Mutating a minibinder against a Stenotrophomonas ankyrin repeat protein

The target is an ankyrin repeat protein from Stenotrophomonas.

Target sequence: MLPCSPGPQTLAQLRGHSNYLAVMEALDPAVRTCSLAQAMRGSALIGNIAGVLALLDAGVPATSSDLEAALISVQPGGLAAARLLFDAGARLAHVH

Starting binder sequence: MIDEAIFKIESGEEEAPEEYKPYFRELERAVKKGDEERILEVASEFKNAALETGDEKGYEAMKRLVRFL

Backbone model:
């Protein structure tokens, strides 16, 4: 996976939606220009629980890649993010 | 795929520092039972143990393991 890069399916697709401001406030600036999927993985990796919640509330699906990122996070919020992603439907890719 | 995960866990245990081998054994038991809640719990305990001690080798072993779950 390449580092997070700008994409046309970023937060701009949420512009005009009720969730846009909440997501912008919750996300770390470094991931605001990423695709929504990359923003979810990035939020999970850095333990940004508020970011994960805001993206879930905006309808971004929780994936196995997001759960993996949360599990390997060195940040305190990573384990809480993993629980949130699992509860939202993310499953382990190889043992599910 | 479960057989492949078990193979990777067993291989990882052989290479892991002794202090972390119990996590691999517990994880293998959980995988064999299909107990996803227990798998997540064991992975979390492993991560916490490696991070609390600042053990880079333990953390890297945990990262490699998670990719096969």
């Amino acid at each position: 996976m390449l580092p997070c890069s700008p994409g046309p399916q970023t937060l701009a697709q949420l512009r005009g939606h009720s969730n846009y401001l909440a997501v912008m406030e919750a996300l770390d600036p470094a991931v605001r220009t990423c695709s929504l999927a990359q923003a979810m993985r990035g939020s999970a990796l850095i333990g940004n629980i508020a970011g994960v919640l805001a993206l879930l509330d905006a309808g971004v699906p929780a994936t196995s890649s997001d759960l993996e990122a949360a599990l390997i996070s060195v940040q305190p919020g990573g384990l809480a993010a993993a629980r949130l992603l699992f509860d939202a439907g993310a499953r382990l890719a190889h043992v599910h | 795929m479960i057989d492949e995960a078990i193979f990777k866990i067993e291989s990882g245990e052989e290479e892991a520092p002794e202090e972390y081998k119990p996590y691999f054994r517990e994880l293998e038991r959980a995988v064999k039972k299909g107990d996803e809640e227990r798998i997540l719990e064991v992975a979390s305990e492993f991560k916490n143990a490696a991070l609390e001690t600042g053990d880079e080798k333990g953390y890297e072993a945990m990262k490699r393991l998670v990719r096969f779950l």

All structures and outcomes here are computed predictions, and none has been checked by experiment.

The first trial mutates the binder's methionine 1 to phenylalanine. This N-terminal residue only grazes the target's Ala93 and His94. I'd call the mutation a heavy loser for predicted binding, so the starting design remains the incumbent. The variant cannot be placed reliably on the target, and the methionine's faint contacts don't explain so large a drop.

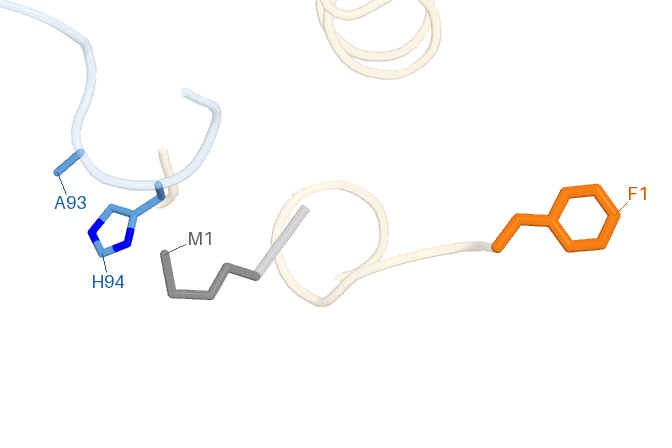
Methionine 1 to phenylalanine, overlaid on the earlier pose, with the old side chain gray, the new one orange and target Ala93 and His94 blue. Each close-up shows one of several predicted models, with close polar atoms joined by dashes; the text follows the consensus of the predictions, so the two can differ.

Next comes valine 66 to alanine, in the binder's fourth helix, where the valine rests against the target's Glu68, Leu71 and Ile72. Predicted affinity falls sharply relative to the incumbent. No convincing complex emerges, probably because alanine's lone methyl group leaves this largely hydrophobic patch poorly covered.

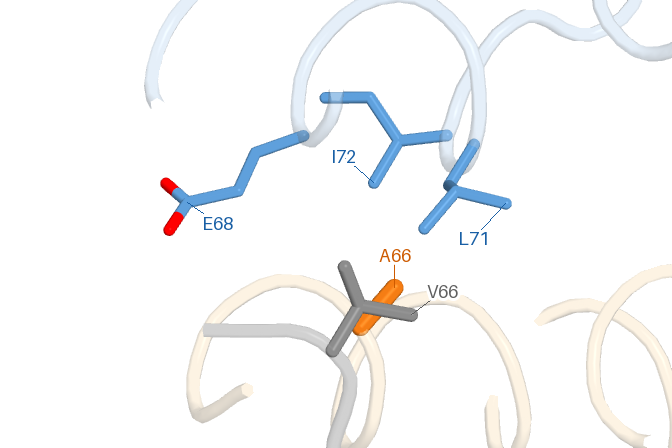
Valine 66 to alanine, beside target Glu68, Leu71 and Ile72.

The third trial combines asparagine 48 to phenylalanine, tyrosine 59 to serine and valine 66 to methionine. The asparagine brushes target Leu79, the tyrosine lies on target Val74 and hydrogen-bonds to the Ile72 backbone, and the valine covers the patch just described. The variant is predicted to bind far less strongly than the incumbent. Its position is uncertain. Serine may be too short or methionine too long, but the effects can't be separated.

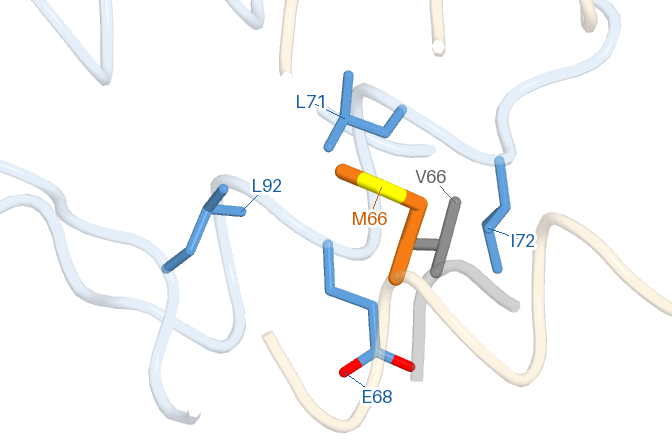
Valine 66 to methionine, overlaid on the earlier pose with target Glu68, Leu71, Ile72 and Leu92.

Now take isoleucine 2 to phenylalanine, serine 44 to arginine and leucine 69 to phenylalanine. The isoleucine touches target Val95 and the serine target Leu79, while the C-terminal leucine meets target Leu92 and pairs its backbone with that of His94 and Val95. Swap these in and the modelled binder ends up much weaker than the incumbent. It finds no well-defined pose; every replacement is larger, so crowding is plausible.

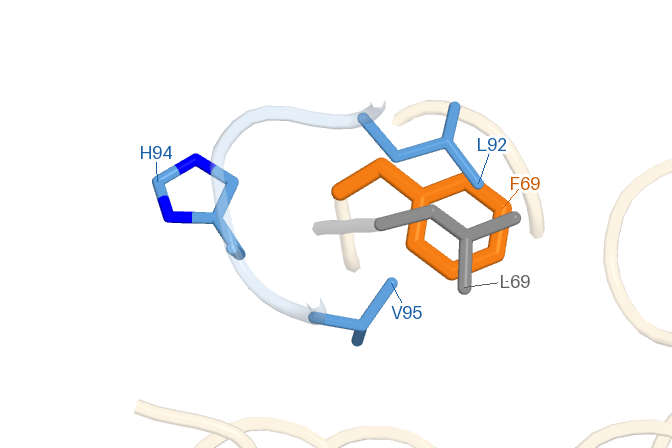
Leucine 69 to phenylalanine, overlaid on the earlier pose with target Leu92, His94 and Val95.

The fifth trial changes methionine 1 to leucine, methionine 62 to valine and arginine 67 to leucine. Both methionines make only glancing contact, but the arginine, in the fourth helix, forms a salt bridge with target Glu68 and bonds through its backbone to target His94. Of the two designs, the better predicted binder is the incumbent, by far. Losing the charge pair may contribute, though without a trustworthy pose that is a guess.

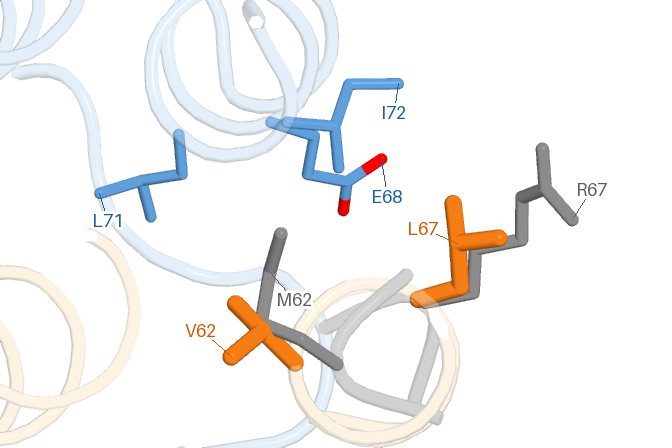
Arginine 67 to leucine and methionine 62 to valine, near target Glu68, Leu71 and Ile72.

Then comes lysine 47 to arginine, in the binder's third helix. The lysine hydrogen-bonds to the target backbone at Ala70, Leu71 and Ser73, and lies along target Leu71, Ile72, Ser73 and Leu79. I'd call this a winner for predicted binding, and it becomes the incumbent. The arginine bonds to the target backbone at Leu71, Ser73 and now Gln75, still leaning on Leu71 and Leu79. A target helix ends here, and the longer, broader side chain probably suits the carbonyls exposed around that turn.

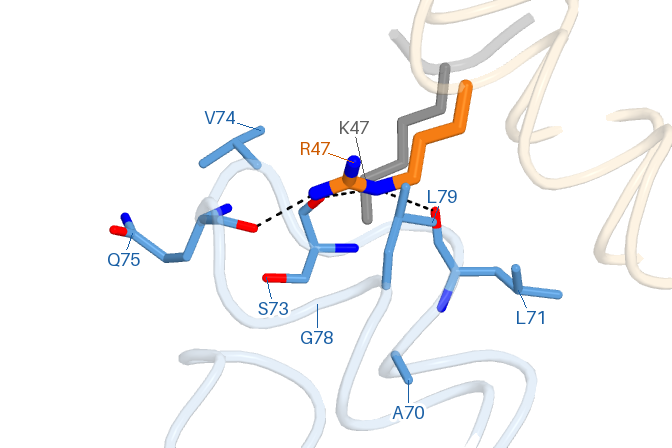
Lysine 47 to arginine, among target Ala70, Leu71, Ser73, Gln75 and Leu79.

The seventh trial mutates leucine 40 to valine, on the same binder helix, where the leucine sits against target Phe86. Computed affinity drops steeply from the incumbent's. The valine keeps that contact and adds target Leu67 and Leu92, but binder Arg47 loses its bond to target Leu71 and its packing with Leu79, and binder Arg67 loses its salt bridge. I suspect the helix settles differently around the shorter, branched side chain, at a cost elsewhere.

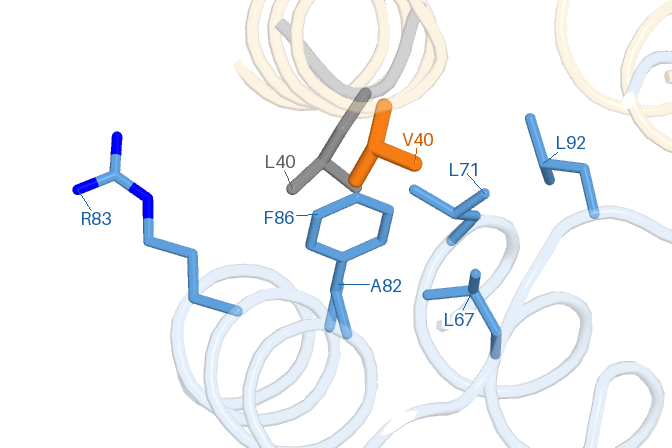
Leucine 40 to valine, facing target Leu67, Phe86 and Leu92.

Next are arginine 47 to methionine, phenylalanine 68 to leucine and leucine 69 to arginine. The arginine holds the target backbone around Ser73, the phenylalanine skims target His94, and the leucine contacts target Leu92 and Val95 while bonding to the backbone from Ala93 to Val95. This variant is expected to bind much less strongly than the incumbent. No dependable pose results. Methionine cannot donate the arginine's hydrogen bonds, and the new terminal arginine would face hydrophobic partners; either could matter.

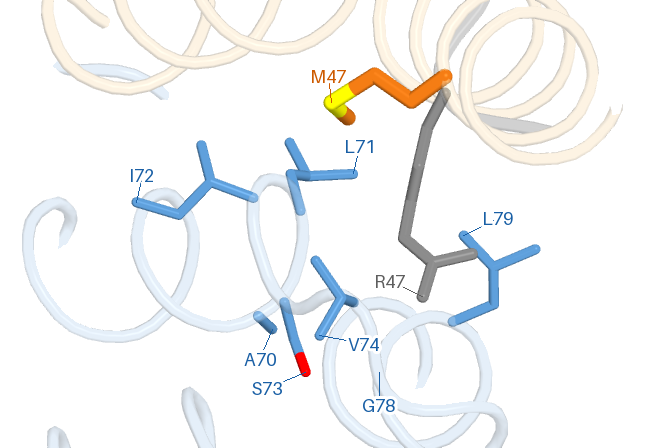
Arginine 47 to methionine, overlaid on the earlier pose with target Leu71, Ser73 and Leu79.

The ninth trial brings together leucine 40 to phenylalanine, methionine 62 to phenylalanine and phenylalanine 68 to serine. The leucine contacts target Phe86, the methionine just reaches target Leu71 and Ile72, and the phenylalanine grazes target His94. Make these swaps and the binder ends up stronger in the prediction, so all three pass into a new incumbent. Binder Phe40 nestles among target Leu67, Ala82, Arg83 and Phe86, binder Phe62 meets target Leu71, and the backbone of binder Ser68 bonds to target His94. Fuller hydrophobic packing is the likely gain, though no single mutation can claim it.

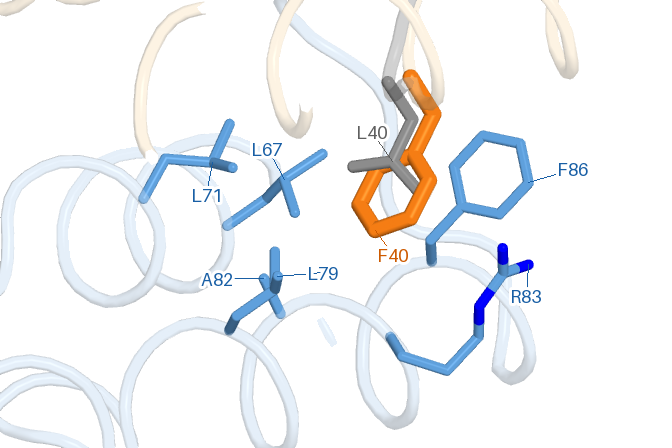
Leucine 40 to phenylalanine, among target Leu67, Ala82, Arg83 and Phe86.

Over in the binder's first helix, alanine 5 to isoleucine replaces a residue that touches target His94. Between incumbent and variant, the better predicted binder is the variant, which takes over. The isoleucine rests on target Ala93, and binder Gly34 and Glu36 gain contact with target His96, although binder Leu69 gives up backbone bonds to target Ala93 and His94. The larger nonpolar side chain may help seat the target's C-terminal tail in a more favorable arrangement.

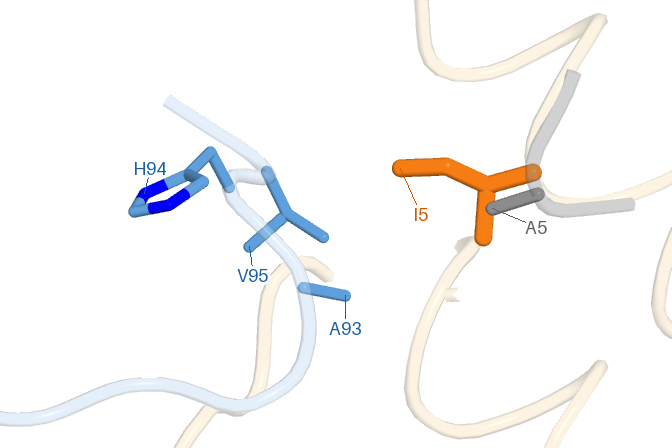
Alanine 5 to isoleucine, beside target Ala93, His94 and Val95.

The eleventh trial changes glutamate 36 to tyrosine, leucine 51 to lysine and arginine 67 to leucine. The glutamate, early in the third helix, forms a salt bridge with target Arg91, touches Val95 and hydrogen-bonds to His96. The leucine covers target Val74, and the arginine now only brushes target Glu68 and Ile72. I'd call the set a loser for predicted binding against the incumbent. The tyrosine lies against target Arg91 and His94 without a charge pair, and the lysine trades packing on target Val74 for a bond to its backbone. Either exchange could be responsible.

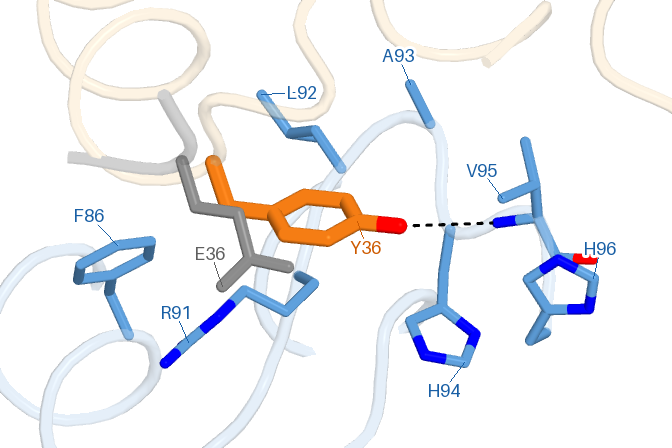
Glutamate 36 to tyrosine, near target Arg91, His94, Val95 and His96.

Now consider valine 31 to isoleucine, arginine 47 to histidine and lysine 63 to phenylalanine. The valine, in the second helix, scarcely reaches target Val95, the arginine bonds to the target backbone, and the lysine lies across target Ile72. Modelled affinity decreases greatly from the incumbent's. The binding geometry is unresolved. Histidine is probably too short to replace the arginine's bonds, but the other mutations may share the blame.

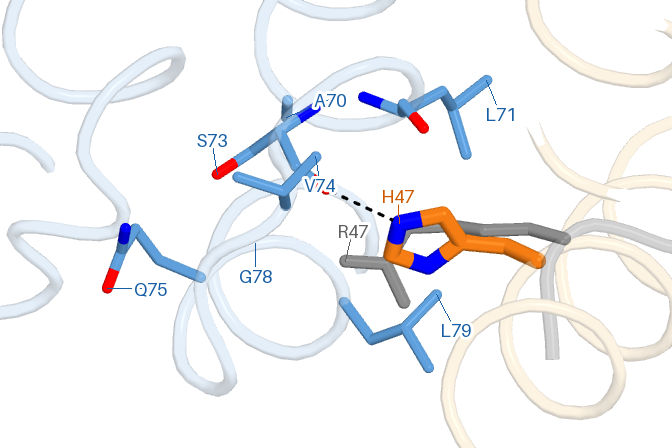
Arginine 47 to histidine, with target Leu71, Ser73, Gln75 and Leu79.

The thirteenth trial mutates arginine 67 to glycine, removing a side chain in light contact with target Glu68 and Ile72. The variant is predicted to bind about as strongly as the incumbent, which stays. The glycine still grazes target Glu68; elsewhere, binder Phe62 gains target Ile72 while binder Ser44 and Arg47 slip off target Leu79. With its salt bridge already gone, binder Arg67 apparently contributes little.

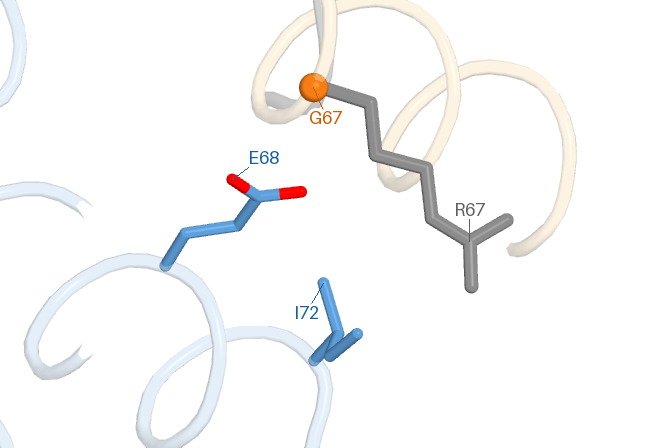
Arginine 67 to glycine, beside target Glu68 and Ile72.

Next, isoleucine 5 to glutamate alters the residue resting on target Ala93. Put in the glutamate and the binder comes out weaker than the incumbent in the prediction. The new side chain makes no lasting target contact, binder Ile2 leaves target Val95, and binder Gly34 loses its bond to target His96. A carboxylate seems a poor substitute for a nonpolar surface beneath the tail.

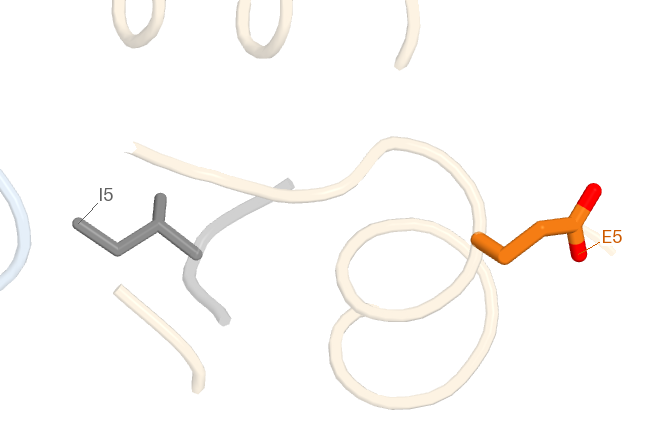
Isoleucine 5 to glutamate, with the old binder overlaid on the new pose and no target residue near enough to draw.

The fifteenth trial is glutamate 36 to histidine alone, at the position engaging target Arg91, Val95 and His96. Of the two, the incumbent is the better predicted binder. The histidine touches target Phe86, Arg91 and Val95 and bonds to the Val95 backbone, but the salt bridge and the hydrogen bond to target His96 are gone. The new contacts apparently don't make up for an acid facing those target residues.

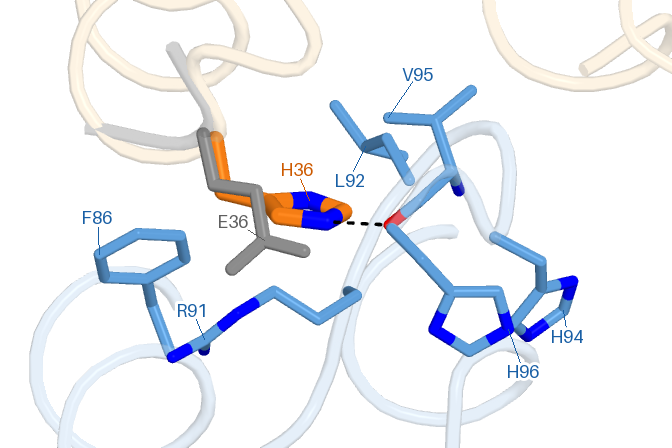
Glutamate 36 to histidine, among target Phe86, Arg91, Val95 and His96.

Then come isoleucine 5 to valine, glutamate 36 to phenylalanine and arginine 47 to lysine, whose target partners include Ala93, Arg91 and the backbone around Ser73, respectively. I'd call this combination a big loser for predicted binding beside the incumbent. The valine shifts to target His94, the phenylalanine meets target Val95 and His96 with no salt bridge, and the lysine bonds to target Ala70 in place of Gln75. Earlier single mutations show that each position matters, so the losses may well add up.

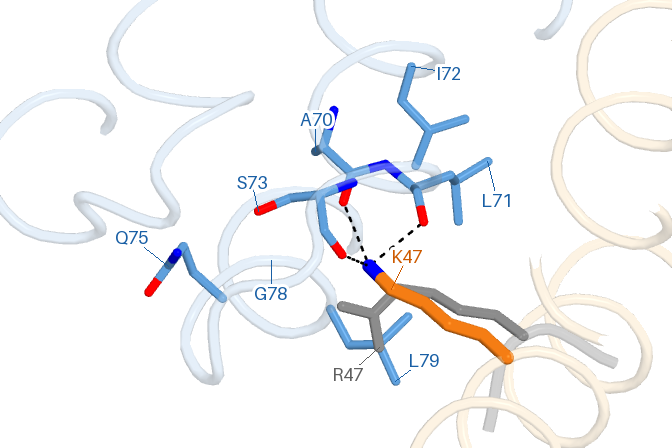
Arginine 47 to lysine, with target Ala70, Leu71, Ser73 and Gln75.

The seventeenth trial changes glutamate 36 to serine, glutamate 37 to arginine and alanine 43 to leucine, all in the third helix. The glutamates pair with target Arg91 and Arg83, respectively, and the alanine hardly touches target Leu92. Predicted affinity decreases relative to the incumbent. The serine bonds to the target's His96 backbone and the leucine makes only faint contact, while the arginine lies on target Phe86 with its charge close to Arg83. Lost salt bridges and added repulsion are the likely causes.

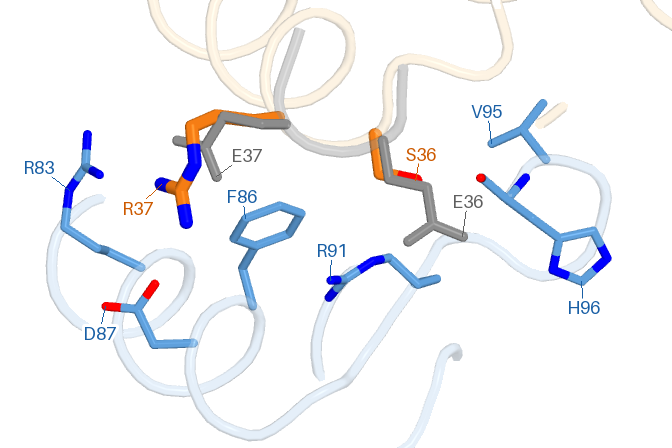
Glutamate 36 to serine and glutamate 37 to arginine, near target Arg83, Phe86, Arg91 and His96.

The best design overall comes from the tenth trial and is predicted to bind far better than the start, with a confidently modelled interface. It carries alanine 5 to isoleucine, leucine 40 to phenylalanine, lysine 47 to arginine, methionine 62 to phenylalanine and phenylalanine 68 to serine.

Final binder sequence: MIDEIIFKIESGEEEAPEEYKPYFRELERAVKKGDEERIFEVASEFRNAALETGDEKGYEAFKRLVRSL

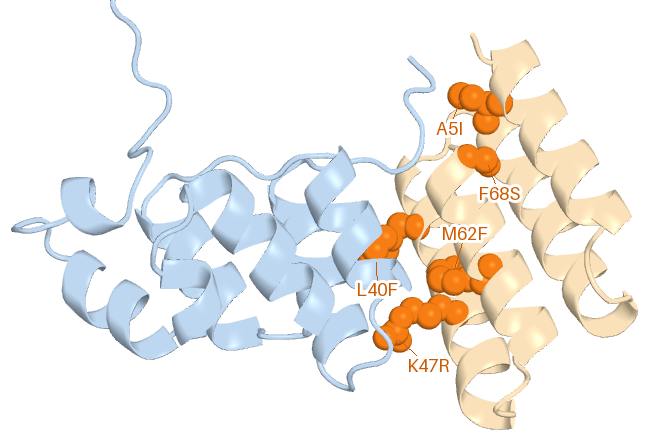
The whole final complex, with the target pale blue, the binder pale orange and side chains that differ from the start as orange spheres.

For this target, the predictions favor a binder whose third helix combines charge pairing, backbone recognition and hydrophobic bulk. That means glutamates at binder positions 36 and 37 facing target Arg91 and Arg83, with the firmer evidence at 36, and arginine at binder position 47 for the target backbone at Leu71, Ser73 and Gln75. Binder position 40 seems to need a large hydrophobic side chain beside target Phe86, although phenylalanines at binder positions 40 and 62 are supported only as part of a set.

The predictions also favor isoleucine at binder position 5 against the target's tail and valine at binder position 66 against target Ile72. Binder Ile2 and Ile39 add nonpolar contact with the tail, and binder Leu51 and Tyr59 cover target Val74, though none of these is tested alone. The side chain of binder Arg67 looks dispensable in the final design. The things to avoid in the binder are shrinking position 40 or 66, placing an acid at 5 or a phenylalanine at 1, giving up the arginine at 47, and removing or reversing the negative charges that face the target's arginines.